The target is a helix-turn-helix transcriptional regulator from Ensifer, or possibly one domain of it. Its binding site spans helices, strands and loops, combining small hydrophobic side chains with several lysines and arginines.

Target sequence: MTDAMENCGFMTALRAIEGKWKVDILCELGKAARRFGRLRQAMPAISEKMLAQQLRELEADGLVSRTTYPETPPKVVYSLTKRGAALNVAADALCKWGEEFGDDAGQVEARAVAVG

Starting antibody Fv: VH: QVQLVQSGAEVKKPGSSVKVSCKASGGSITYQTIGWVRQAPGQGLEWVGSVIAFYGHTNYARKFQGRVTITADKSSNIAYMELTSLRFEDTAVYYCARALRPNANDDVVGDHGGMDVWGQGTTVTVSS VL: QSALTQPPSASGSPGQSVTISCTGTYNDVDDFNFESWYQQHAGKVPKLMIFEVSKRPSGVPDRFSGSKSGNTASLTVSGLQAEDEADYYCSSFDFSKDTWVFGGGTKLTVL

A model of the two together, with the target as the first chain:
């Protein structure tokens, strides 16, 4: 019984959003597809290098799609995949639990992405 | 192959509300953005707002903030637009439309493409 | 703040090419992306002719083309035909406000 906890779906989901920035990136992409610069504006404390690394990891995990449009100059747009959108629903539920029942409830901001 | 069929024409008095439905068939709206566009008689197209059906996330044109509510019911495959405190200038045909996903990619969610499927329109007339 | 300006009318003879402009006022060069063009015949629902600046949906003839230079998107209709007589609207998503914006429309007359 105890060994099943390491491979459970809950732990798989937690690993997919581990780190400082991934939940914020997914939340922002839940509002609309974004270019890199728009994501930086939404998260001004993130460095260019860190944002690029986080986006590559999210893309590799199948949570974010990177699309290059062959314009002059080329335009790159990041979008949520269906898999990323589903994970955002779970993350929003956890954020709402933290806002209502966490140790510092009432001091955290609600997520902007609503579940319909 | 997706089709959008809207509810019928409405005649309303100033100060009342109207709720227009937009039922999708031939495909699910679950991962889609449903937008609403209106056209007053003899006038151009005007954006009202949208909902991303999966999240319920909405974006409203500033002009309609506080008076419009756009929702989607994924289980019934119906989107709704409700406009309150109706005025004479709200007389228009109201269209629902589906936004294309980026590069027509079925694996992504979000609004940024053109409106490729349109409902037939719902005429809302505001008169005393 | 972004606005999309179109000429109120355009005209051409059958077989000619007509270009309709759509000029944005931008606070940021990337504020308008993915311009779309719609055709609307009198009494009909709008039809998407161009999306993502220059792409055609399935079923739209290749004589309809889109382009963009600076803050001006253009719809070009080549080999003009009588059925092209309609109103044409440009649209773009304003990423600073997360909302769509439409131009005022251009009435295309085929002479």
């Amino acid at each position: 019984m105890t060994d099943a906890m390491e491979n459970c779906g809950f732990m798989t989901a937690l690993r997919a959003i581990e780190g400082k920035w991934k939940v914020d990136i997914l939340c922002e992409l839940g509002k609309a597809a974004r270019r890199f610069g728009r994501l930086r504006q939404a998260m001004p404390a993130i460095s260019e290098k860190m944002l690029a690394q986080q986006l590559r990891e999210l893309e590799a995990d199948g949570l974010v799609s990177r699309t290059t449009y062959p314009e002059t100059p080329p335009k790159v747009v990041y979008s949520l995949t269906k898999r990323g959108a589903a994970l955002n629903v779970a993350a929003d539920a956890l954020c709402k639990w933290g806002e209502e029942f966490g140790d510092d409830a009432g001091q955290v901001e609600a997520r902007a992405v609503a579940v319909g | 192959q997706v089709q959008l069929v809207q509810s019928g024409a409405e005649v309303k008095k100033p100060g009342s509300s109207v709720k227009v439905s937009c039922k999708a068939s031939g495909g699910s709206i679950t991962y889609q953005t449903i937008g609403w566009v209106r056209q007053a008689p003899g006038q151009g197209l005007e954006w009202v707002g949208s909902v991303i059906a999966f999240y319920g996330h909405t974006n409203y044109a500033r002009k309609f903030q506080g008076r419009v509510t756009i929702t989607a019911d994924k289980s019934s495959n119906i989107a709704y637009m409700e406009l309150t405190s109706l005025r004479f200038e709200d007389t228009a045909v109201y269209y629902c439309a589906r936004a294309l996903r980026p590069n027509a990619n079925d694996d992504v969610v979000g609004d940024h493409g053109g409106m490729d499927v349109w409902g037939q329109g719902t005429t809302v007339t505001v008169s005393s | 703040q972004s606005a999309l300006t179109q000429p109120p009318s355009a005209s051409g003879s059958p077989g000619q090419s007509v270009t309709i402009s759509c000029t944005g006022t931008y606070n940021d060069v990337d504020d308008f992306n993915f311009e779309s063009w719609y055709q609307q015949h009198a009494g009909k629902v709008p039809k998407l002719m161009i999306f993502e600046v220059s792409k055609r949906p399935s079923g739209v003839p290749d004589r309809f083309s889109g382009s963009k230079s600076g803050n001006t998107a253009s719809l070009t209709v080549s080999g003009l035909q009588a059925e092209d007589e309609a109103d044409y609207y440009c649209s773009s998503f304003d990423f600073s406000k997360d909302t769509w914006v439409f131009g005022g429309g251009t009435k295309l007359t085929v002479l």

Numbering runs sequentially along each chain. Binder residues are marked VH or VL, and unmarked residues belong to the target. Every structure and outcome here was computed, with nothing measured at the bench.

## Candidate 1

Introduced into the starting binder, VH Gly56→Leu + VH His57→Trp left predicted affinity about the same. The tryptophan lay against Lys31 as the histidine had, while the leucine only grazed the target's C-terminal tail. The added bulk apparently found little to grip, and the starting design remained the current lead.

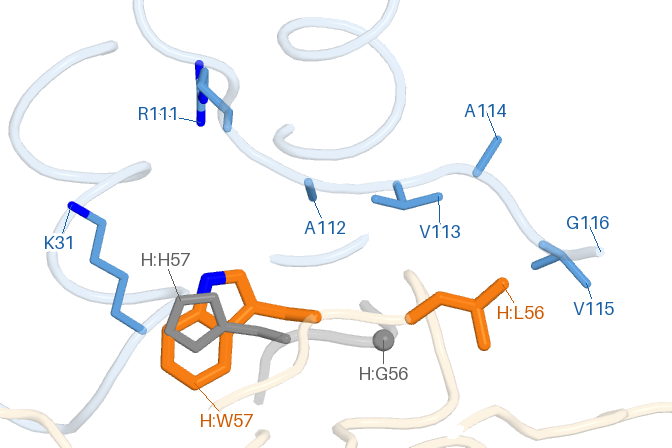
VH Gly56→Leu + VH His57→Trp near Lys31 and Arg111 to Gly116, with old side chains gray, new ones orange and target residues blue. Only one of the repeated predictions is pictured each time, with dashes for its possible hydrogen bonds; the text follows the consensus of the predictions, so the two can differ.

## Candidate 2

My read on VH Phe54→Ile + VL Phe95→Val was probably no real difference in predicted affinity. The isoleucine kept Ala85 and Val89 but let go of Ala86, suggesting that an aliphatic group could serve on this hydrophobic patch. VL residue 95 lost its backbone hydrogen bond to Arg38, while VL Val29 gained one to Arg35. Neither edit was kept.

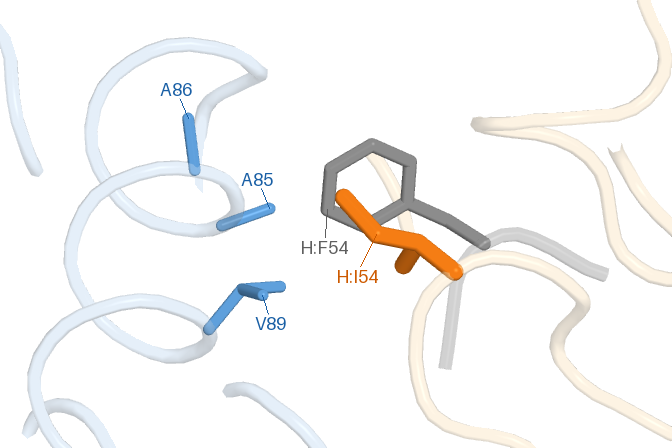
VH Phe54→Ile beside Ala85, Ala86 and Val89.

## Candidate 3

VH Tyr31→Thr + VH Ile52→Glu was expected to weaken binding greatly. The tyrosine had rested on Lys82, and the isoleucine had skimmed Gly30 and Lys31. The variant could not be placed reliably, so its contacts were unknown. Losing the ring or confining a new charge might have been responsible.

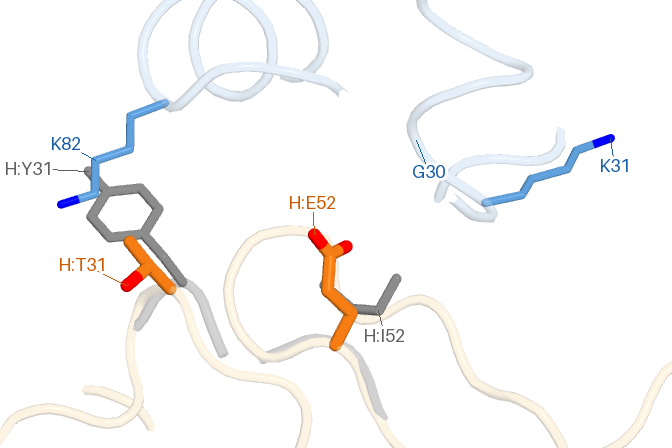
VH Tyr31→Thr + VH Ile52→Glu, overlaid on the earlier pose near Gly30, Lys31 and Lys82.

## Candidate 4

Once introduced, VH Asp107→Asn + VL Phe34→Leu gave an improved predicted affinity. Both positions kept their contacts: a backbone-to-backbone hydrogen bond with Lys82 and packing against Tyr69, respectively. Elsewhere, VL Asp30 gained a backbone hydrogen bond to Arg35 and VL Phe95 reached Val77, although some VH packing on Ala85 and Ala86 disappeared. The benefit may have been indirect, and neither edit could be credited alone. Both were carried forward in the current lead.

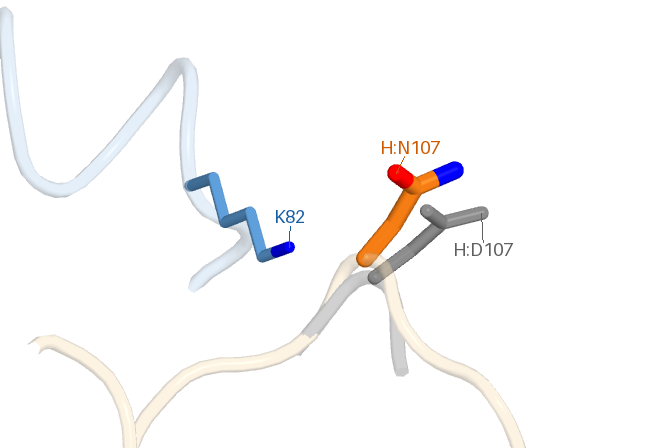
VH Asp107→Asn beside Lys82.

## Candidate 5

I read VH Phe54→Ala + VH Asn105→Glu as a large loss in predicted affinity. The phenylalanine had covered Ala85 and Val89, whereas the asparagine had hardly reached Ser65. No dependable pose emerged. Alanine was plausibly too small for a patch that had tolerated isoleucine, though the glutamate could also have contributed.

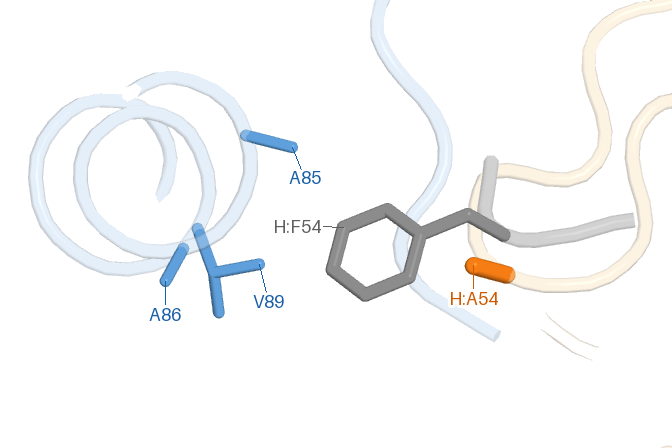
VH Phe54→Ala, overlaid on the earlier pose beside Ala85, Ala86 and Val89.

## Candidate 6

VH Pro102→Asn + VL Glu52→Trp was expected to weaken binding. The proline's faint contacts with Thr67, Tyr69 and Ser79 vanished, and the tryptophan sat against Tyr69 as the glutamate had. VL also lost backbone hydrogen bonds to Arg35 and Arg38. Removing proline's rigidity or adding a bulky ring may have shifted the loops.

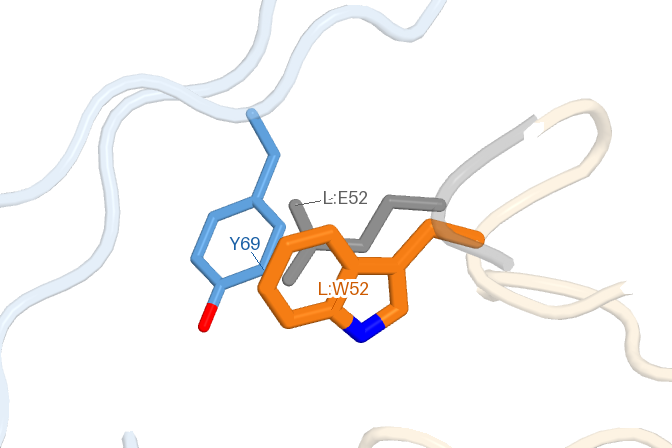
VL Glu52→Trp against Tyr69.

## Candidate 7

Built into the current lead, VH Phe54→Tyr + VH Asp111→Phe improved the modelled affinity. The tyrosine held Ala85 and Val89 and recovered Ala86. The new phenylalanine met Ala33, where the aspartate had lacked a stable partner. VH Tyr55 also gained Val89 and a hydrogen bond to the Gly30 backbone.

Alanines leave room for broad rings to approach, so better hydrophobic coverage was a plausible explanation, although the edits were not separated. Both joined the current lead.

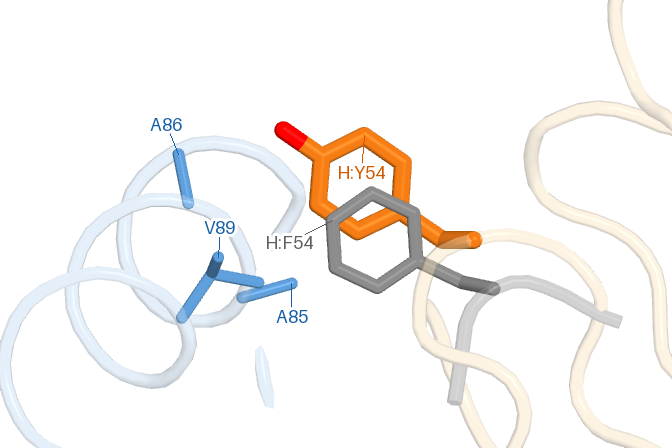
VH Phe54→Tyr beside Ala85, Ala86 and Val89.

## Candidate 8

My reading of VH Asp106→Lys + VL Asp98→Glu was a steep fall in predicted affinity. VH Asp106 had made a backbone hydrogen bond to Lys82, and VL Asp98 a salt bridge with Arg34. The variant had no trustworthy placement. A new positive charge near Lys82 might have been repelled, but the glutamate could also have mattered.

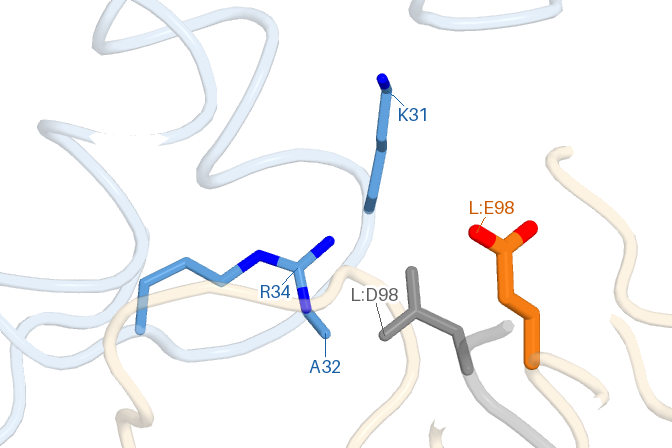
VL Asp98→Glu, overlaid on the earlier pose near Lys31, Ala32 and Arg34.

## Candidate 9

VL Asn33→Phe + VL Asp98→Glu was expected to reduce binding. Like the asparagine, the phenylalanine only brushed Glu71, and the glutamate retained the bridge to Arg34. However, VL Asp28 and VL Asp31 lost their salt bridges with Arg38, suggesting that the cost fell on neighbouring contacts.

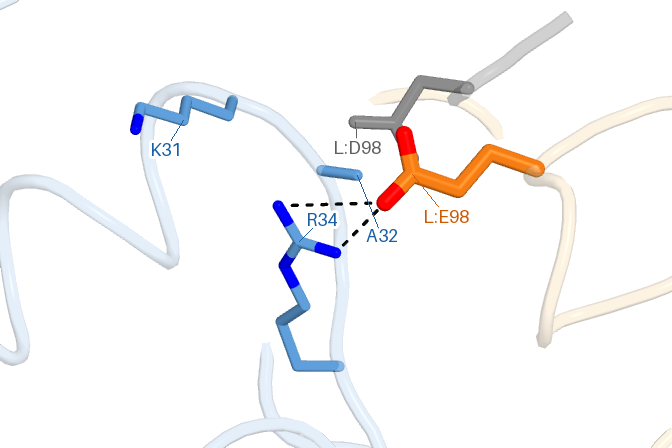
VL Asp98→Glu near Lys31, Ala32 and Arg34.

## Candidate 10

Introduced together, VL Ser96→Asn + VL Asp98→Glu severely compromised predicted affinity. VL residue 96 stayed at the fringe of Arg38, and the Arg34 bridge survived. VH His112 replaced VH Phe111 against Ala33. These modest changes did not explain so large a loss.

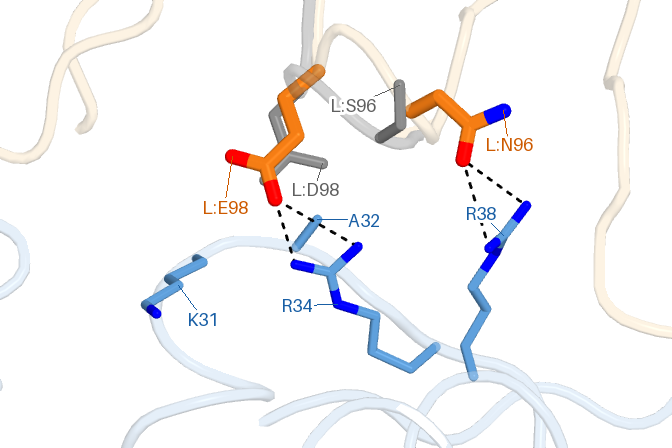
VL Ser96→Asn + VL Asp98→Glu near Arg34 and Arg38.

## Candidate 11

I took VH Tyr55→Asn + VL Ser96→Asn to be a loss in computed affinity. VH Asn55 preserved the hydrogen bond to the Gly30 backbone but gave up the ring's packing against Gly30, Leu80, Ala85 and Val89. VL residue 96 again scarcely met Arg38. The hydrogen bond alone seemed a poor substitute for tyrosine's broad surface.

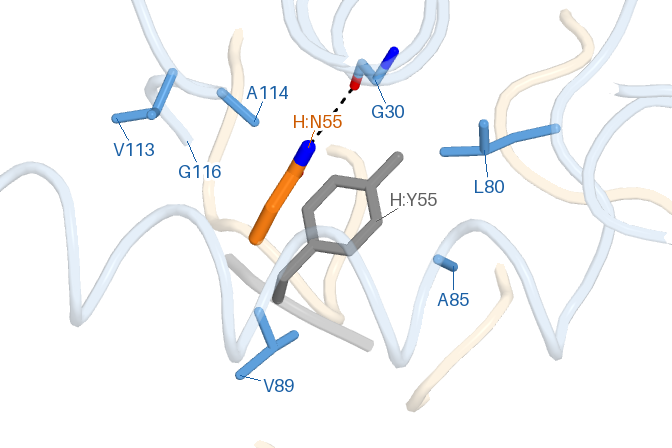
VH Tyr55→Asn among Gly30, Leu80, Ala85 and Val89.

## Candidate 12

VL Asn33→Phe + VL Phe93→Tyr was expected to weaken binding sharply. Both positions had been largely unengaged, and both gained packing: VL Phe33 on Lys75 and Val77, and VL Tyr93 on Ala32. Meanwhile, VH Tyr54 lost Val89, VH Phe111 lost Ala33 and VH His112 lost Ala32. The new VL contacts may have come at the expense of more useful VH ones.

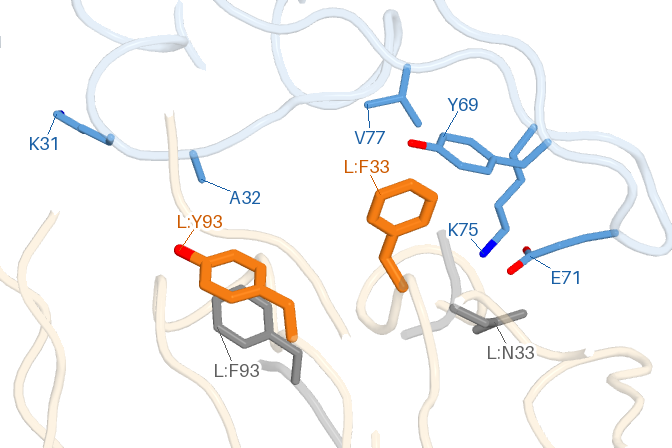
VL Asn33→Phe + VL Phe93→Tyr near Ala32, Glu71, Lys75 and Val77.

## Candidate 13

Placed in the current lead, VH Tyr55→Asn + VL Asp98→Glu gave a much lower predicted affinity. The Gly30 hydrogen bond and Arg34 bridge persisted, but the tyrosine's packing disappeared and VH Phe111 left Ala33. The loss exceeded that of candidate 11, suggesting that, alongside VH Asn55, VL Glu98 was less well tolerated than VL Asn96.

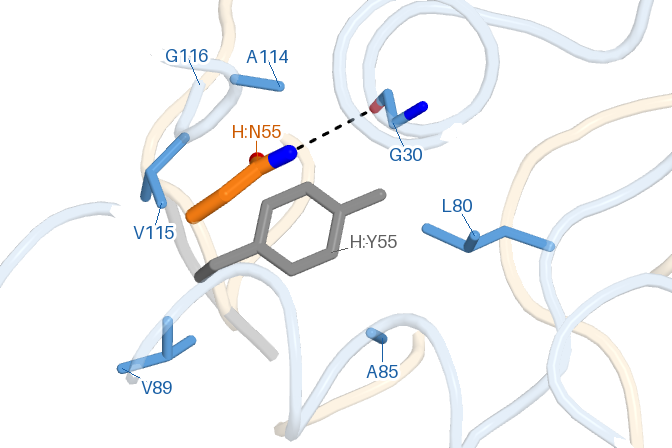
VH Tyr55→Asn beside Gly30, Leu80, Ala85 and Val89.

## Candidate 14

My read on VH Tyr55→Val + VL Asp31→Trp was a major loss in modelled affinity. The edits removed both the ring spanning Gly30, Leu80, Ala85 and Val89 and an acid paired with Arg38. Either removal could have been costly, and the resulting complex was too uncertain to interpret.

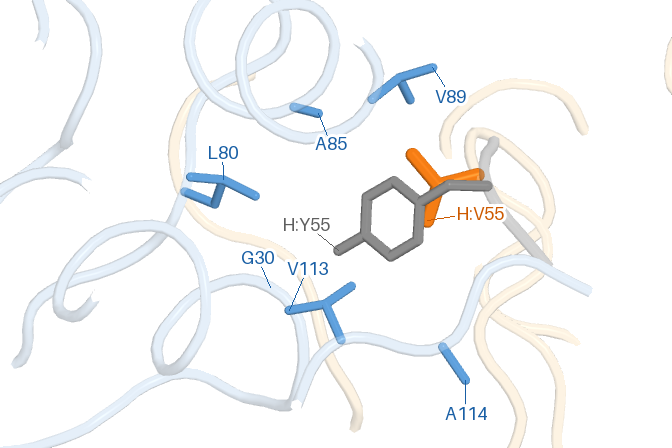
VH Tyr55→Val, overlaid on the earlier pose near Gly30, Leu80, Ala85 and Val89.

## Candidate 15

VL Asp31→Met + VL Ser96→Asp was expected to impair binding severely. The neutral methionine gave up the Arg38 salt bridge and merely grazed Lys75, while VL Asp28 lost its own bridge. The new aspartate, like the serine, hardly engaged Arg38. An acid placed elsewhere apparently could not replace the one removed.

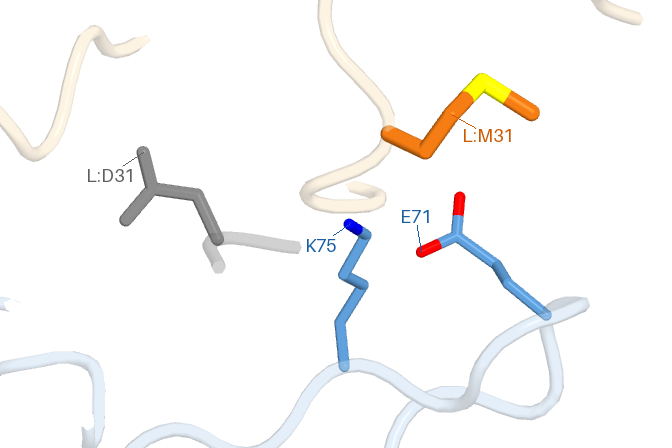
VL Asp31→Met near Glu71 and Lys75, with the old binder overlaid on the new pose.

## What the predictions favored

Candidate 7 was the best design, carrying VH Phe54→Tyr + VH Asp107→Asn + VH Asp111→Phe + VL Phe34→Leu. Its predicted binding was far better than the starting design's, with moderate confidence in the modelled interface.

Final sequence: VH: QVQLVQSGAEVKKPGSSVKVSCKASGGSITYQTIGWVRQAPGQGLEWVGSVIAYYGHTNYARKFQGRVTITADKSSNIAYMELTSLRFEDTAVYYCARALRPNANDNVVGFHGGMDVWGQGTTVTVSS VL: QSALTQPPSASGSPGQSVTISCTGTYNDVDDFNLESWYQQHAGKVPKLMIFEVSKRPSGVPDRFSGSKSGNTASLTVSGLQAEDEADYYCSSFDFSKDTWVFGGGTKLTVL

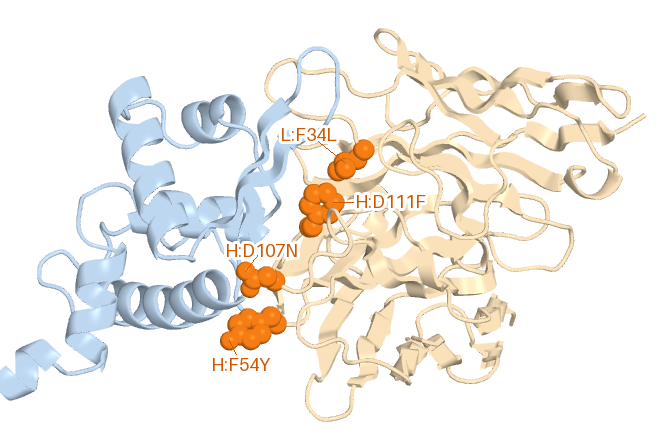
The final complex, with the target pale blue, the binder pale orange and side chains that differ from the start as orange spheres.

The predictions favored substantial hydrophobic side chains over Leu80, Ala85, Ala86 and Val89. Tyrosines served at VH 54 and VH 55, the latter also hydrogen bonding to Gly30, while VH Phe111 covered Ala33 and VH Tyr31 rested on Lys82. VH Asn107 and VH Val109 paired their backbones with Lys82 and Leu80. At the arginines, the preference was for well-placed short acids: VL Asp28 and VL Asp31 facing Arg38, and VL Asp98 facing Arg34.

The predictions disfavored shrinking VH 31, 54 or 55 to small residues, reversing the charge at VH 106, removing the acid at VL 31, lengthening it at VL 98, or adding VL packing at VH's expense. Because every edit came paired with another, these preferences for individual positions remained inferences.